How does a nanobody grip a surface that mixes greasy side chains with polar ones and a run of backbone? That is the problem posed by this site on a putative phosphoribosyltransferase from Actinomycetota, where a helix lies beside a strand. Any polar group buried there gives up water and needs a new partner.

The target sequence: MNVRAVVSRGGRPDLAGDSLGSVVAPTLLIVGGRDQVVLELNQRAQAVIPGKCQLTVVPGATHLFEEPGTLEQVAKLACDWFIDHLCGPGPSG

The starting nanobody: QVQLVESGGGSVQAGGSLRLSCAASGNTGIIAVMGWFRQAPGKEREGVAALNTYIGSTYYADSVKGRFTVSLDNAKNTVYLQMNSLKPEDTALYYCAASRTVTNPLREFFKNVKYWGQGTQVTVSA

Residues are numbered sequentially along each chain, not by an antibody scheme, and mutations are always in the binder. All structures here are models, so every effect on binding is a prediction, not a measurement.

At the start, the binder's CDR3 loop runs along target Q54, L55 and T56, while Y54 in CDR2 reaches target L39 and V57.

## Phenylalanine at 54, arginine at 101

How do Y54→F and T101→R together change binding? They are predicted to erode it badly, and the model finds no convincing complex. Phenylalanine lacks the hydroxyl that could bond to target V57's backbone, and arginine replaces a small residue hydrogen-bonded to target Q54. Either could be responsible, and the starting design stays.

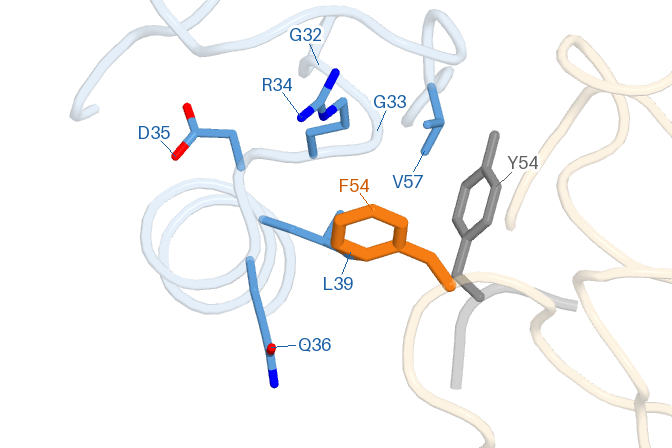
Y54→F near target Q36, L39 and V57, with the old side chain gray, the new one orange and target residues blue. The close-ups each come from a single predicted structure, whose polar contacts are dashed; the description keeps to bonds found in a majority of the models.

## Aspartate at 103

What does T103→D do to complex formation? It is predicted to favor it. In CDR3, threonine only rests against target Q54, whereas aspartate keeps that contact and adds a hydrogen bond. A carboxylate is a natural partner for glutamine's amide, which probably explains the gain. This mutant becomes the running best.

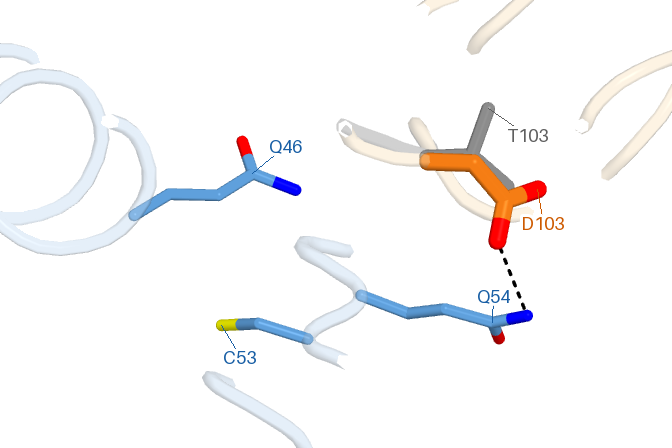
T103→D beside target Q46, C53 and Q54.

## Isoleucine at 28, tyrosine at 100

Does the mutant with T28→I and R100→Y bind less tightly than the running best? Yes, far less, by prediction. T28 in CDR1 has no lasting contact, but R100 in CDR3 hydrogen-bonds to target Q73, lies against L77 and bonds through its backbone to T56. The mutant has no reliable placement and is dropped.

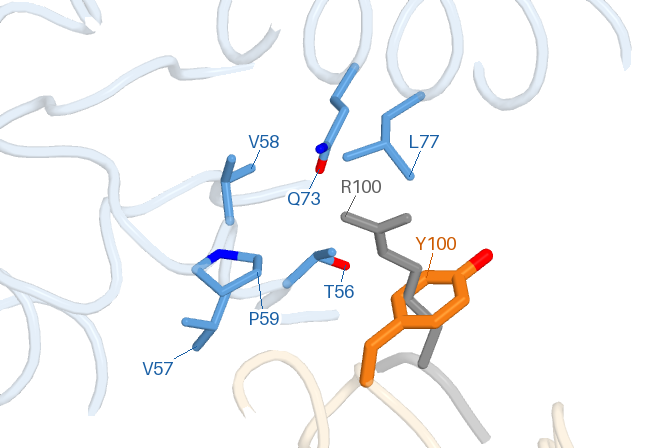
R100→Y near target T56, Q73 and L77.

## Tyrosine at 100 alone

How does R100→Y change binding by itself? Predicted binding again falls sharply, with no settled complex, so this mutation is enough to do the damage. In this pose, arginine's long, flexible side chain may reach target Q73 and L77 in a way a rigid ring cannot.

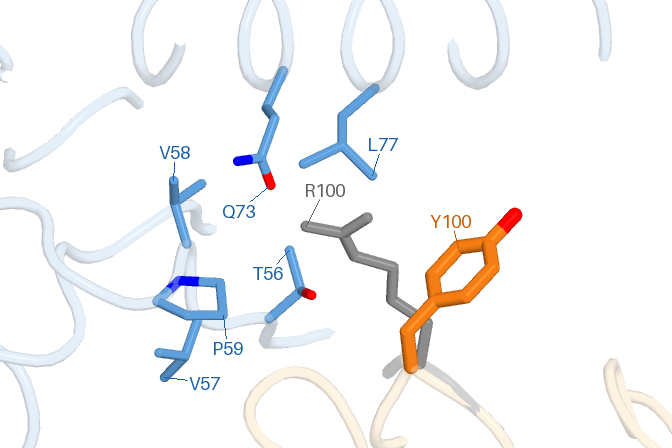
R100→Y laid onto the earlier design's pose, near target T56, Q73 and L77.

## Histidine at 54, serine at 100

What happens to complex formation with Y54→H and R100→S? It is predicted to be strongly disfavored, and docking becomes uncertain. Histidine offers target L39, L55 and V57 a smaller, more polar ring, and serine is probably too short to reach target Q73. The two effects cannot be separated, and neither mutation is kept.

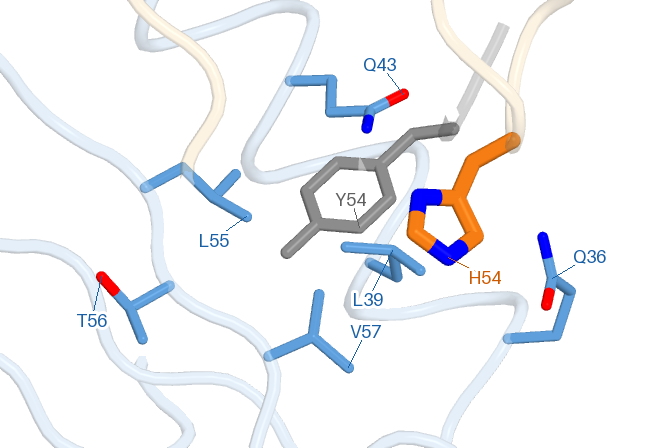
Y54→H near target L39, L55 and V57.

## Serine at 29, leucine at 32

Do G29→S and A32→L loosen binding? No, the model has this mutant binding more tightly. In CDR1, A32 makes no stable contact, while leucine settles against target L39, L55 and V57. Position 29 trades a graze of target P59 for light contact with G33, Q36 and L39. Covering the hydrophobic patch is a plausible source of the gain, though neither mutation is tested alone.

The pose also shifts. Binder I30 meets target V57, and binder Y54 leaves the strand for target E40 and Q43 on the helix. Both mutations carry forward.

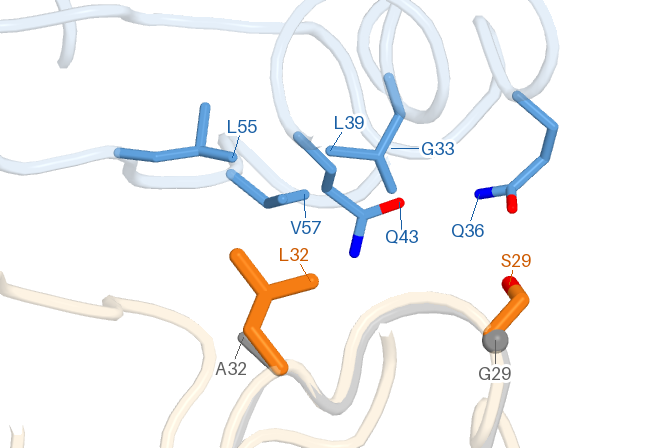
A32→L and G29→S, with the old binder laid onto the new pose, near target G33, Q36, L39, L55 and V57.

## Asparagine at 54, histidine at 101

How do Y54→N and T101→H affect binding? They are predicted to weaken it greatly. Tyrosine now lies along target E40, Q43 and R44, hydrogen-bonding to R44, and asparagine retains only Q43. Histidine matches threonine's contacts with target Q54 and T56, including the hydrogen bond to T56. The contacts do not settle which mutation is costly, and both are dropped.

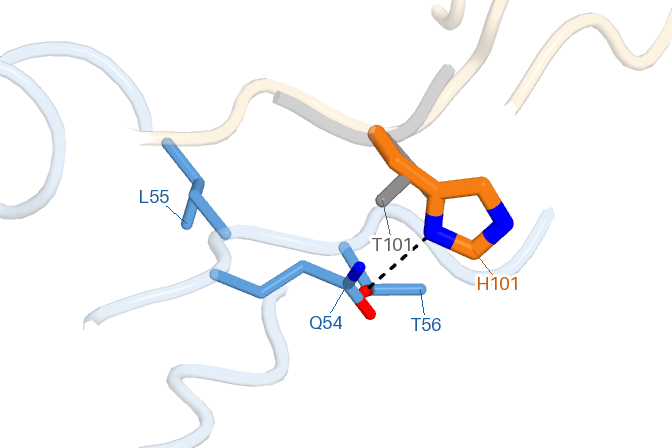
T101→H beside target Q54, L55 and T56.

## Glutamate at 103

What does D103→E mean for complex formation? It is predicted to be disfavored. Glutamate still touches target Q54 but loses the hydrogen bond. The charge is unchanged, so the extra methylene probably puts the carboxylate out of position. Aspartate stays.

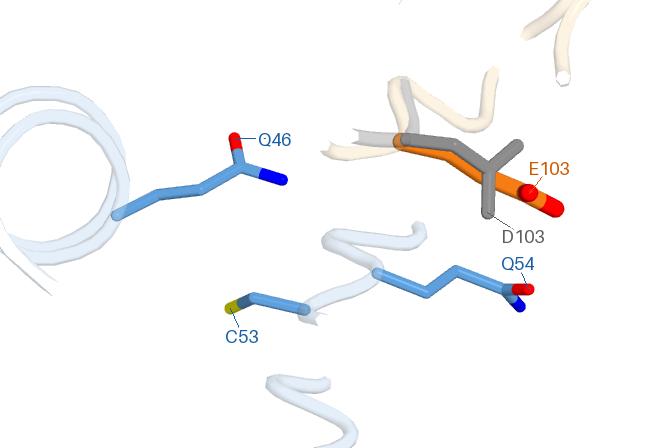
D103→E beside target Q46, C53 and Q54.

## Tyrosine at 32

Does L32→Y bind less tightly than the running best? Yes, the predicted loss is large. Leucine nestles against target L39, L55 and V57, while the tyrosine mutant yields no dependable complex. A broad, rigid ring with a polar tip may not fit this patch, so leucine remains.

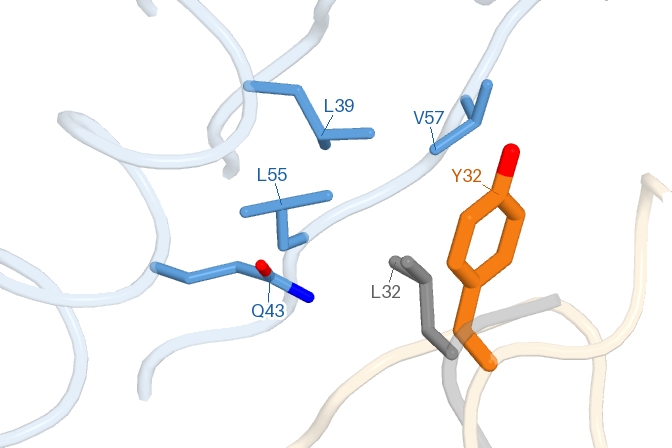
L32→Y near target L39, L55 and V57.

## Glycine at 54

How does Y54→G change binding? It leaves predicted binding about as it is. The contacts with target E40 and R44 vanish, hydrogen bond included, and glycine only brushes Q43. Evidently a side chain can touch a lot while adding little, perhaps because these polar residues are equally content in water. The running best keeps tyrosine.

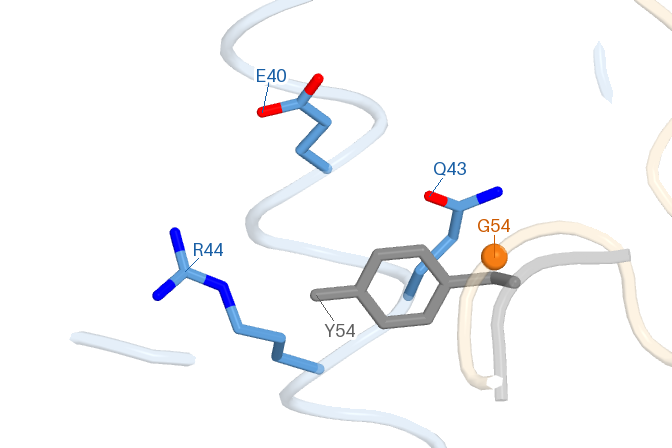
Y54→G beside target E40, Q43 and R44.

## Tyrosine at 100 in the shifted pose

What does R100→Y do to complex formation now? It is predicted to favor it. Since the shift, R100 has lain against target V57 and P59, away from Q73. Tyrosine keeps those contacts and the backbone pairing with V57, though arginine's additional bond to that backbone goes. Binder L32 also loses touch with target V57, and binder Y54 loses its bond to R44.

A ring plausibly suits valine and proline better than a charged chain does, which would explain why the same mutation fares differently in the two poses. It joins the running best.

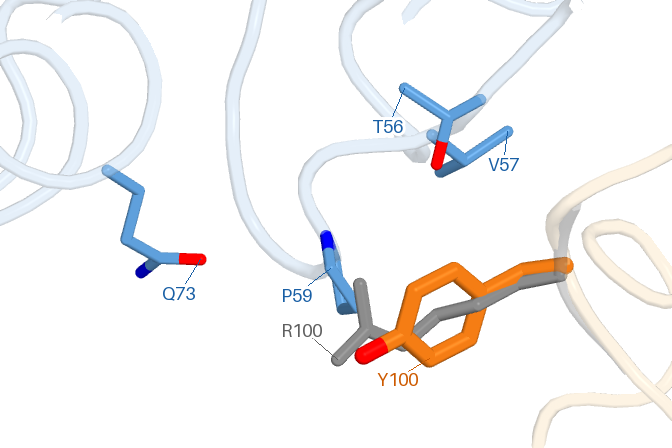
R100→Y near target T56, V57 and P59.

## Alanine at 33, aspartate at 105

Do V33→A and P105→D weaken binding? No, they are predicted to strengthen it. Neither position holds a contact with the target before or after, so the effect looks indirect, perhaps through loop shape. Binder N104 gains hydrogen bonds to the backbone of target G51 and C53, and binder L32 regains target V57, while binder V102 stops nestling against target L55. The credit cannot be divided, and both mutations are kept.

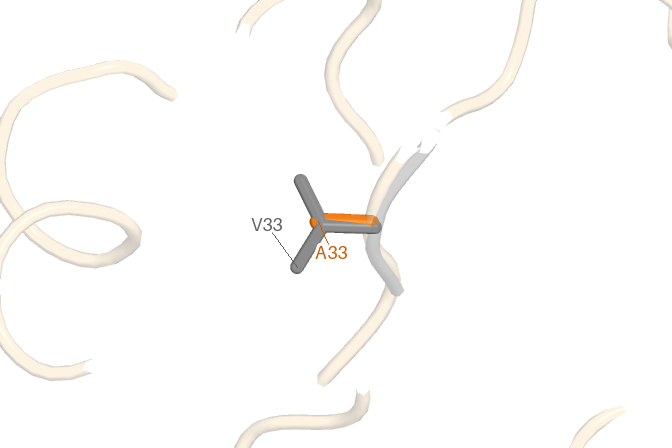
V33→A, with no target residue close enough to be drawn.

## Methionine at 32

How does L32→M alter binding? Predicted binding is essentially unchanged. Methionine holds on to target L39 and V57 and exchanges L55 for Q43. A flexible hydrophobic chain seems to serve about as well as leucine, which stays.

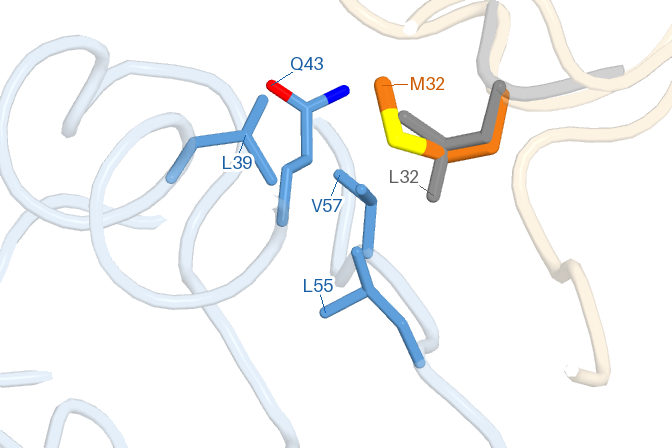
L32→M near target L39, Q43, L55 and V57.

## Proline at 54

What is the effect of Y54→P on complex formation? It is predicted to be disfavored. Tyrosine spans target E40, Q43 and R44, with its bond to R44 restored, whereas proline touches only Q43. Glycine shed similar contacts at little cost in an earlier design, so proline's backbone constraint on CDR2 may be the problem. It is not kept.

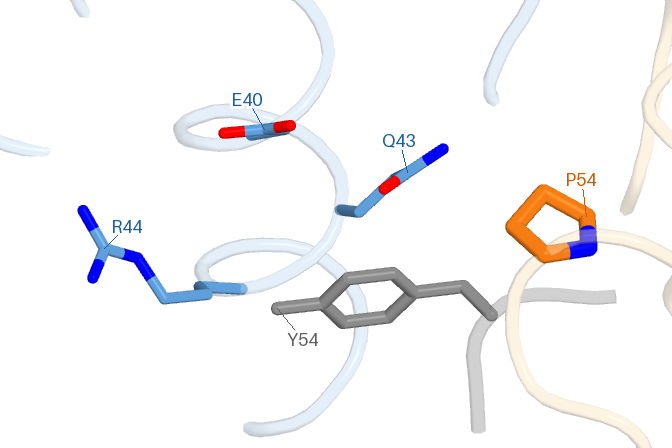
Y54→P beside target E40, Q43 and R44.

## Leucine at 54, tyrosine at 101

Does the mutant with Y54→L and T101→Y bind less tightly? Yes, much less, according to the model. Leucine touches target Q43 and R44 without a hydrogen bond. Y101 still lies against target Q54 and T56 but loses the bond to T56, and binder D103 loses its bond to Q54.

New contacts, from binder L32 to target Q43 and binder I55 to target A47, do not compensate. Bulk at 101 may disturb CDR3, although that mutation is not isolated. The running best stands.

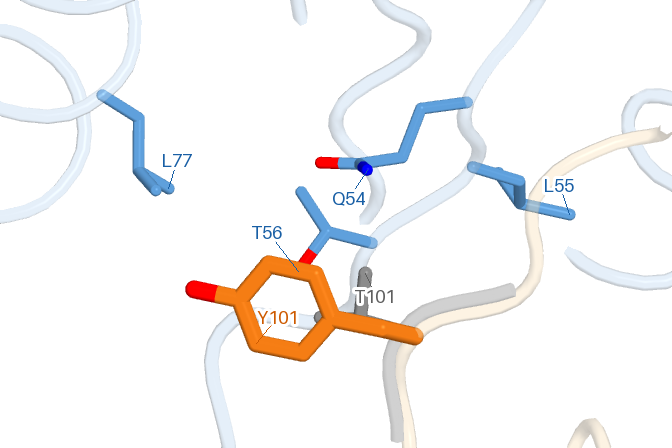
T101→Y near target Q54, T56 and L77.

## Leucine at 54, isoleucine at 100

How do Y54→L and Y100→I change binding? They are predicted to erode it. Leucine meets target L39 and Q43 but gives up E40 and R44. Isoleucine keeps target P59 and the backbone pairing with V57, and adds a backbone bond to T56, but no longer leans on V57.

Binder D103 lets go of target Q54 entirely, which may outweigh new contacts from binder V102 to target L55 and binder N104 to target Q46. Neither mutation is kept.

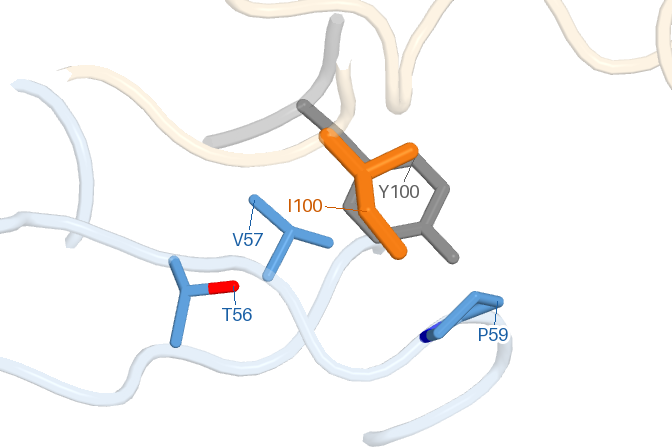
Y100→I near target T56, V57 and P59.

## What this target wants

The best design overall carries G29→S, A32→L, V33→A, R100→Y, T103→D and P105→D. It is predicted to bind far better than the start, with a confidently modeled interface.

Its sequence: QVQLVESGGGSVQAGGSLRLSCAASGNTSIILAMGWFRQAPGKEREGVAALNTYIGSTYYADSVKGRFTVSLDNAKNTVYLQMNSLKPEDTALYYCAASYTVDNDLREFFKNVKYWGQGTQVTVSA

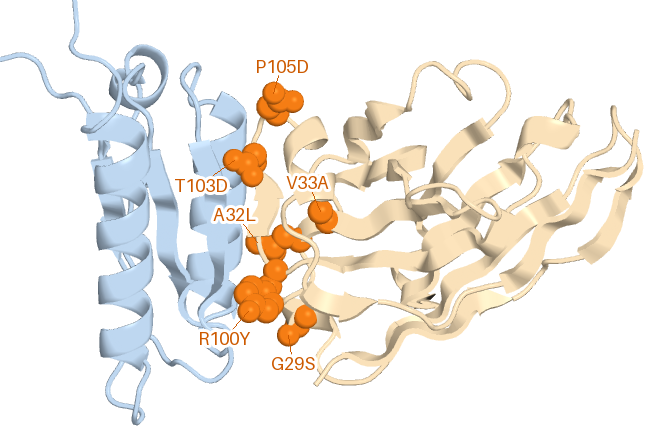
The final complex, with the target pale blue, the binder pale orange and side chains that differ from the start as orange spheres.

The predictions favor a CDR3 that follows the target's strand backbone to backbone, with binder Y100 pairing with V57, V102 with L55 and N104 with C53. They favor aspartate over threonine or glutamate at 103, to hydrogen-bond with target Q54. Tyrosine suits 100 once that position faces target V57 and P59. Small, polar threonine is the safest choice at 101, since every larger replacement fares badly, though always alongside a change at 54.

In CDR1, the models prefer leucine or methionine at 32 on the hydrophobic patch around target L39 and V57, with binder I30 alongside. In this pose, position 54 can do without its side chain. The choices to avoid are proline at 54, tyrosine at 32, and assuming that a mutation will behave the same way after the pose has moved.